The target is the TIR domain of a CD-NTase-associated protein 12/Pycsar effector protein from Sporocytophaga.

Target sequence: MNTLIFFSISSGENFQYENTLLSSLKEQLTITTFFDFDNHSEGILFGYFSRILEENKKEDQNTMVIIEASESTTKGVIPFCETLLKSKDYVKAILIGEHAIVEKMLASLKSFNKVKNPDAQDLIALIQSSISNESASR

Starting binder, a 73-residue minibinder: PTQEEKKDDAVPIVTIKLFRAFYEEGGSLSEASYERIWNEIYEIVKGDPELEEAASEAFALNRANLEELAAAQ

Predicted starting complex, target first:
Amino acid sequence: MNTLIFFSISSGENFQYENTLLSSLKEQLTITTFFDFDNHSEGILFGYFSRILEENKKEDQNTMVIIEASESTTKGVIPFCETLLKSKDYVKAILIGEHAIVEKMLASLKSFNKVKNPDAQDLIALIQSSISNESASR
Amino acid sequence: PTQEEKKDDAVPIVTIKLFRAFYEEGGSLSEASYERIWNEIYEIVKGDPELEEAASEAFALNRANLEELAAAQ
Repeated sequence: MNTLIFFSISSGENFQYENTLLSSLKEQLTITTFFDFDNHSEGILFGYFSRILEENKKEDQNTMVIIEASESTTKGVIPFCETLLKSKDYVKAILIGEHAIVEKMLASLKSFNKVKNPDAQDLIALIQSSISNESASR
Repeated sequence: PTQEEKKDDAVPIVTIKLFRAFYEEGGSLSEASYERIWNEIYEIVKGDPELEEAASEAFALNRANLEELAAAQ
């Protein structure tokens, strides 16, 4: 596993990308491909997301997907979850926070974890554990 | 394909079709919409009894989830 995708769900256009959690992930993980986008991103970024998943699937590689939900807004969420479900056996997903649509759509993923208010070290440990266990089934 | 692989294939198809329609129809689905979507799913799974059963179970579960979401707005 060499890819981490970070998807942010928020209601505002003026979000600041000063995310200490995201910065800690980049500094402490040995991931070689990092891609972050949000539920307000334009279609070209959703296209890159889809391409990354498809290319990793072709290479028999898993993708780590971190979903940070600060709001219950629905914009962009269903298309994002659809794309994940199309690659379901090649995706490991972690939801930070709560989001009813994400939880209901992704419930069938074999590797779907929810965490509430993790500190950076707890999240990094969870991600590193998942990277070490490439078998994925649970 | 194994029985488990057939079930794994049915769940994403059902989930995507239902949630996409739910979003496109403004956060609720009519009985006619559910019937239309089931007919679309049935055309995909017909002829394989185990895949039909898996799709029916997934449809019922996702319908319950969508009705819960609609009630919450």

The site was a largely helical surface, with hydrophobic Ile78, Leu85, Ile101 and Met105 bordered by charged Glu82, Lys86, Lys88, Asp89, Lys104 and Lys110. The binder met it with helices 1 and 3. All structures and binding outcomes here were computed, and none was measured.

## Design 1

Carrying Pro12Met/Ile16Tyr, the binder was predicted to bind far less well than the starting design, the first incumbent. In helix 1, position 12 traded the target's Lys88 for Leu85, while position 16 lost Leu85 but kept Glu82 and Lys86. The larger side chains may have fitted poorly, and a new salt bridge from binder Asp9 to Lys88 did not compensate.

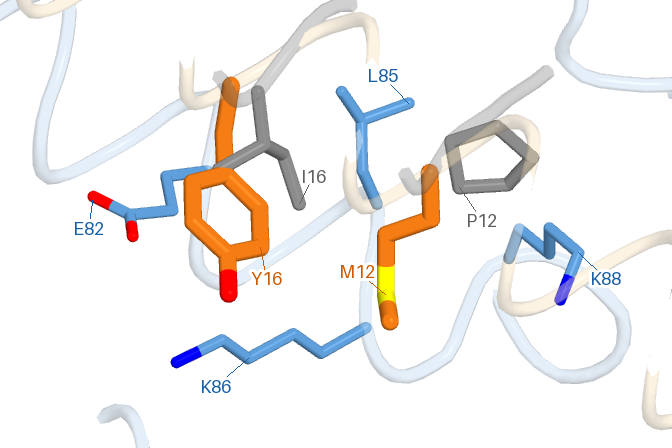
Pro12Met/Ile16Tyr near Glu82, Leu85, Lys86 and Lys88, with old side chains gray, new ones orange and target residues blue. Here and below, any dashes link polar atoms that lie close in one sampled model; only those that persist from model to model count as bonds in the text.

## Design 2

Phe19Ile/Tyr23Arg came out as likely much looser than the incumbent. In helix 1, Phe19 had rested against the target's Ile78 and Met105, and Tyr23 against Ile78. The variant could not be placed reliably, perhaps because removing both rings left this hydrophobic patch poorly covered.

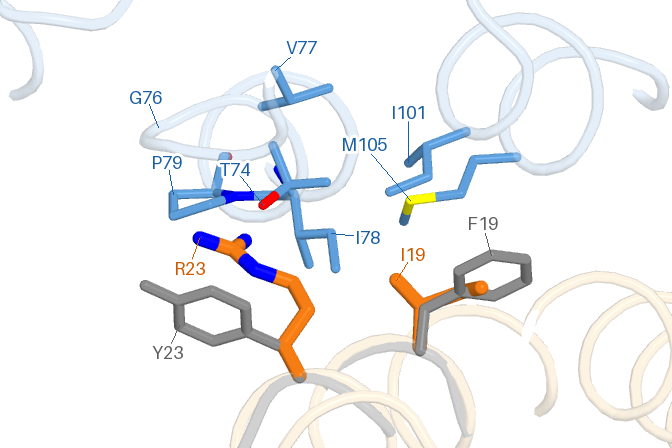
Phe19Ile/Tyr23Arg laid onto the earlier pose, near target Ile78, Pro79, Ile101 and Met105.

## Design 3

With Asn65Glu/Glu68Trp, the binder fell far short of the incumbent in prediction. Both helix 3 residues had met the target's Lys104, Asn65 by packing and Glu68 through a salt bridge. No dependable pose emerged, so an acid at 65 apparently could not rescue the replacement of the one at 68.

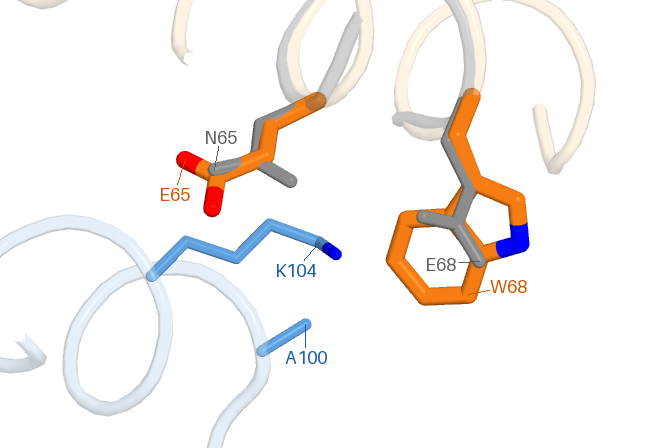
Asn65Glu/Glu68Trp laid onto the earlier pose, beside target Ala100 and Lys104.

## Design 4

The binder was changed by Ala10Ile/Thr15Val, and predicted binding improved, making this the incumbent. Position 10 had no steady target contact before or after. Val15 lay against the target's Leu85 and Met105 as threonine had, with a methyl replacing the hydroxyl, and binder Asp9 gained a salt bridge to Lys88. Either mutation could have been responsible.

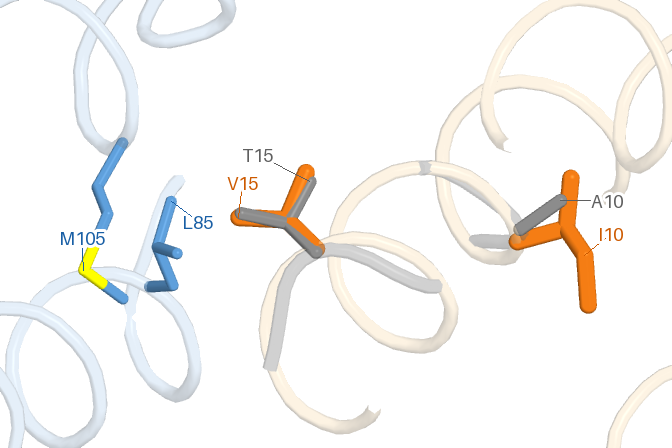
Ala10Ile/Thr15Val, with target Leu85 and Met105.

## Design 5

Arg20Ser/Glu68Gly amounted to a large downgrade in predicted binding. Arg20 had paired with the target's Glu82, although close to the like charge of Lys86, and Glu68 had paired with Lys104. The new pose was uncertain. Losing salt bridges on both helices was a plausible cause, and glycine may also have loosened helix 3.

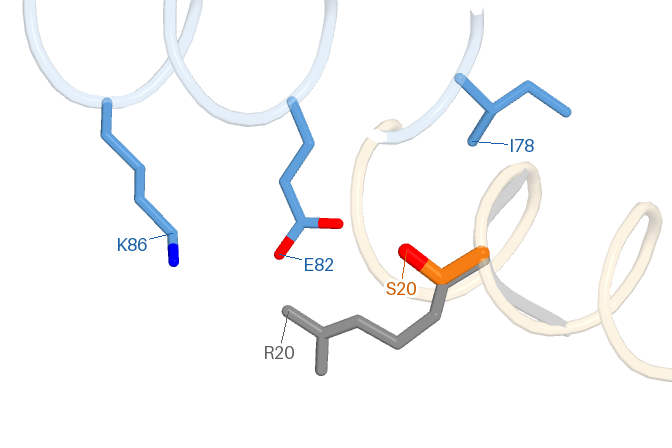
Arg20Ser laid onto the earlier pose, near target Ile78, Glu82 and Lys86.

## Design 6

Next came Val15Thr/Tyr23Leu, which enhanced predicted binding and became the incumbent, with Ile10 retained. The restored Thr15 kept the target's Leu85 and Met105, so valine was not required there. Leu23 touched Pro79 as well as Ile78, suggesting that an aliphatic side chain suited this nonpolar spot, though its effect was not isolated.

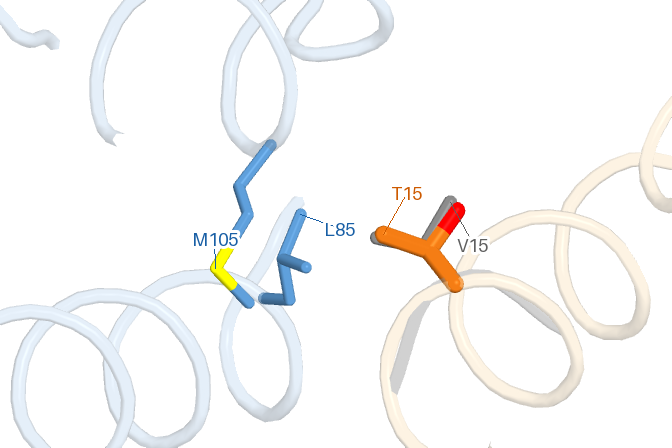
Val15Thr against target Leu85 and Met105.

## Design 7

Carrying Asp8Gly/Phe22Arg, the binder was heavily impaired in predicted binding, and its placement was unclear. Asp8 had only grazed the target's Lys88 and Lys110, and Phe22 only Ile78. Such light contacts hardly explained the loss, which may instead have involved the binder's own fold.

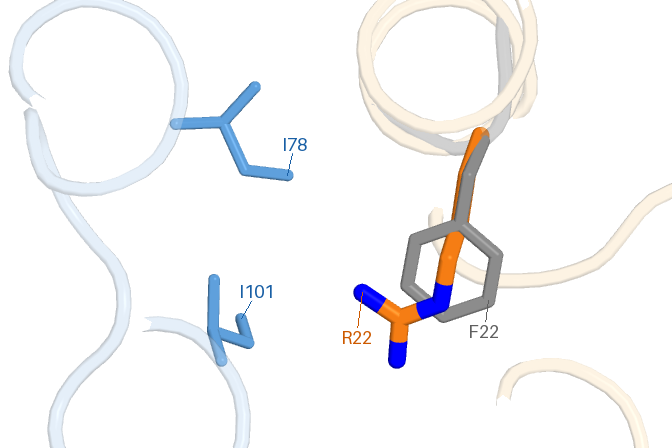
Phe22Arg laid onto the earlier pose, near target Ile78 and Ile101.

## Design 8

Asp9Glu/Phe19Tyr was likely far looser than the incumbent. Glu9 lost the salt bridge to the target's Lys88, while Tyr19 left Ile78, kept Met105 and reached Ile101 and Lys104. Binder residues 12, 16 and 23 also changed partners. The added hydroxyl may have been unwelcome in the hydrophobic patch, shifting helix 1.

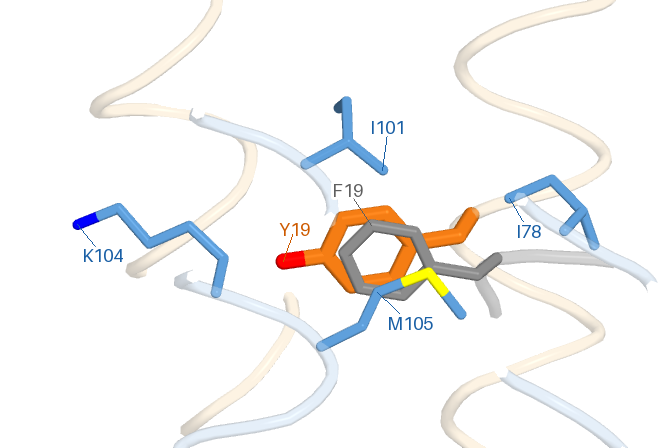
Phe19Tyr among target Ile78, Ile101, Lys104 and Met105.

## Design 9

With Lys7Ile/Asp8Lys, the binder was predicted to perform like the incumbent, which stayed. Position 7 remained clear of the target, while Lys8 exchanged faint contacts with Lys88 and Lys110 for a salt bridge to the target's Asp89. Binder Phe19 gained Ile101, and Pro12 lost Lys88. This mixed-charge edge seemed to accommodate either sign.

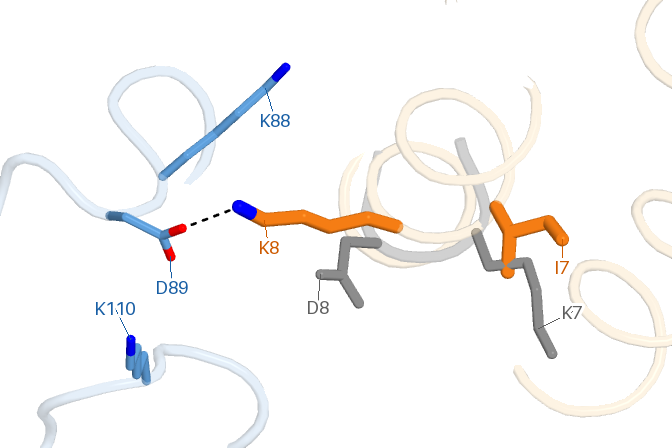
Lys7Ile/Asp8Lys near target Lys88, Asp89 and Lys110.

## Design 10

The binder was changed by Asp9Gly/Val11Thr, with no net effect on predicted binding, and neither mutation was kept. Gly9 gave up the salt bridge to the target's Lys88, and Thr11 brushed Ser108 as valine had. The bridge therefore looked dispensable, which pointed toward Tyr19 as the likelier problem in design 8.

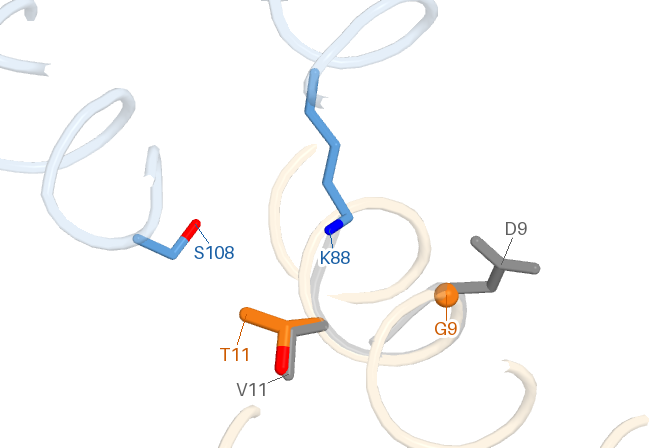
Asp9Gly/Val11Thr near target Lys88 and Ser108.

## Design 11

Asp8Leu/Glu68Arg was a steep downgrade in modelled binding. The binder adopted a different pose, with Leu8 grazing the target's Phe112 and Arg68 hydrogen-bonding to the backbone of Ser132. Putting a positive charge where glutamate had paired with Lys104 may have disfavored the original arrangement.

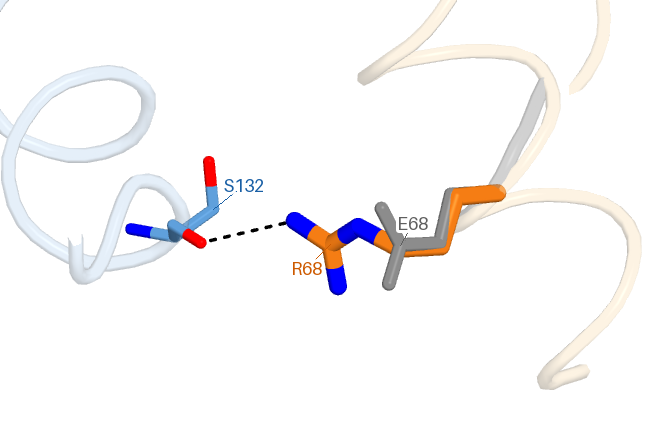
Glu68Arg near target Ser132, with the old binder laid onto the new pose.

## Design 12

Phe19Met/Glu68Gln sharply diminished predicted binding and left no trustworthy pose. Methionine replaced the ring that had covered the target's Ile78 and Met105, and glutamine removed the charge facing Lys104. Although both mutations were fairly conservative, the result suggested that ring shape, negative charge or both mattered.

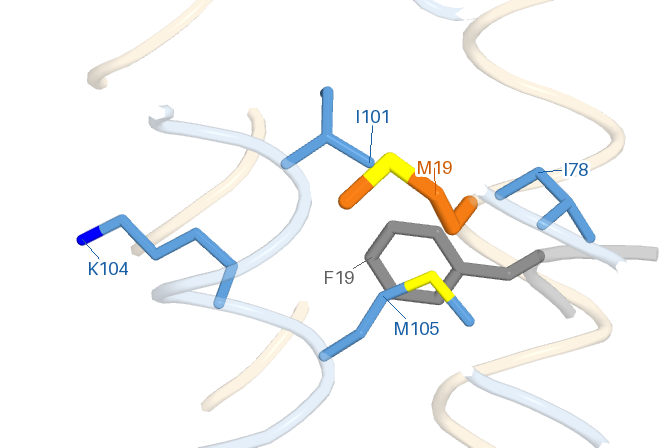
Phe19Met with target Ile78, Ile101, Lys104 and Met105.

## Design 13

Carrying Pro12Ala/Leu23Asp, the binder improved in predicted binding and became the incumbent. Ala12 kept the contact with the target's Lys88, while Asp23 kept Ile78 but lost Pro79. These contacts did not explain the gain. Replacing proline may have steadied helix 1, and position 23 evidently did not need to be hydrophobic.

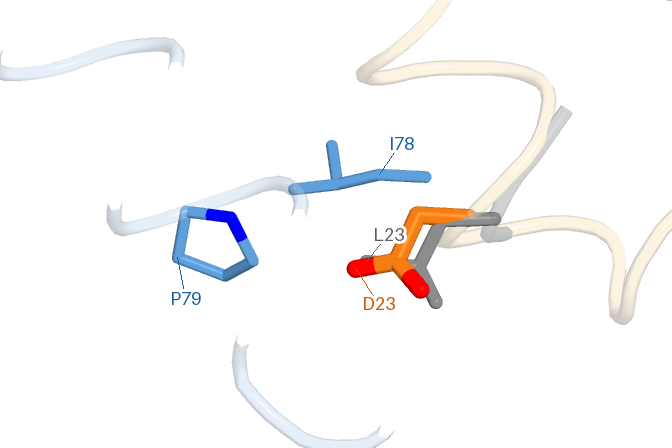
Leu23Asp beside target Ile78 and Pro79.

## Design 14

Phe19Val/Phe22Asn was expected to be much looser than the incumbent, and no reliable complex was obtained. Phe19 had covered the target's Ile78 and Met105, with Phe22 at the fringe of Ile78. The smaller replacements probably stripped away too much nonpolar surface.

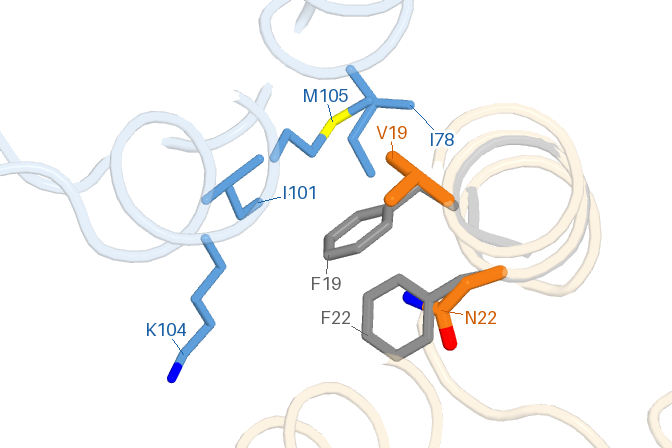
Phe19Val/Phe22Asn laid onto the earlier pose, near target Ile78, Ile101, Lys104 and Met105.

## Design 15

With Ala12Thr/Gly27Leu, the binder roughly matched the incumbent in prediction and did not replace it. Thr12 touched the target's Leu85 as well as Lys88, and Leu27, in a loop, reached Thr74. Binder Leu69 gained Ala100, but Thr15 lost Leu85. The extra peripheral packing brought no net benefit.

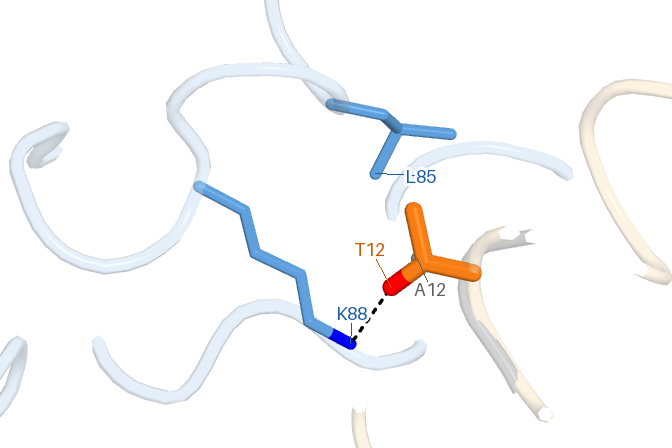
Ala12Thr beside target Leu85 and Lys88.

## Design 16

The binder was changed by Asp8Trp/Asn65Lys, and a severe predicted impairment followed, with no credible pose. In the incumbent, Asp8 formed a salt bridge with the target's Lys110, and Asn65 both packed against Lys104 and hydrogen-bonded to it. Lysine at 65 may have repelled Lys104, and tryptophan may have suited the charged edge poorly.

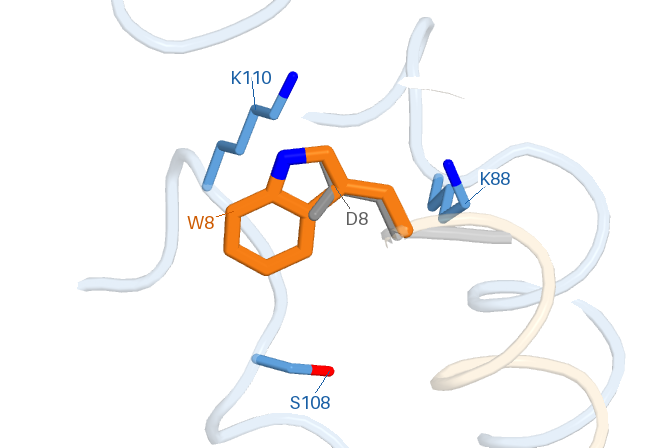
Asp8Trp laid onto the earlier pose, near target Lys88, Ser108 and Lys110.

## The resulting binder

Design 13 was the best overall, differing from the start by Ala10Ile/Pro12Ala/Tyr23Asp. It was predicted to bind far better than the starting design, with a confidently modelled interface.

Final sequence: PTQEEKKDDIVAIVTIKLFRAFDEEGGSLSEASYERIWNEIYEIVKGDPELEEAASEAFALNRANLEELAAAQ

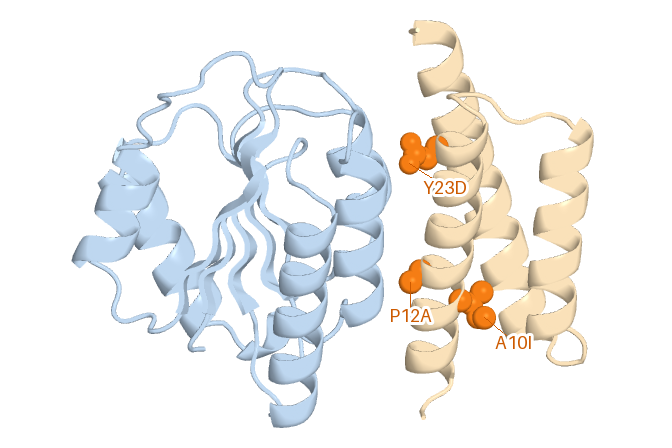
The final complex, with the target pale blue, the binder pale orange and side chains that differ from the start as orange spheres.

## What the target wants

The predictions favored a hydrophobic center on helix 1: Phe19 over the target's Ile78 and Met105, a compact threonine or valine at 15 against Leu85 and Met105, and Ile16 against Glu82 and Leu85. Beside it, they favored Arg20 paired with Glu82. On helix 3, they favored surrounding the target's Lys104 with neutral polar Asn65, acidic Glu68 and hydrophobic Leu69.

The edges were more permissive. Binder position 12 did well with a small residue, position 23 accepted leucine or aspartate, position 8 tolerated lysine, and position 9 could forgo its salt bridge.

The predictions argued against replacing Phe19 or Glu68, since every such design fared far worse, as did those changing Ile16, Arg20, Phe22 or Asn65. They also disfavored designs with positive charge facing Lys104 or a large hydrophobic residue at 8. Because all mutations came in pairs, these warnings were inferences, best supported at positions 19 and 68.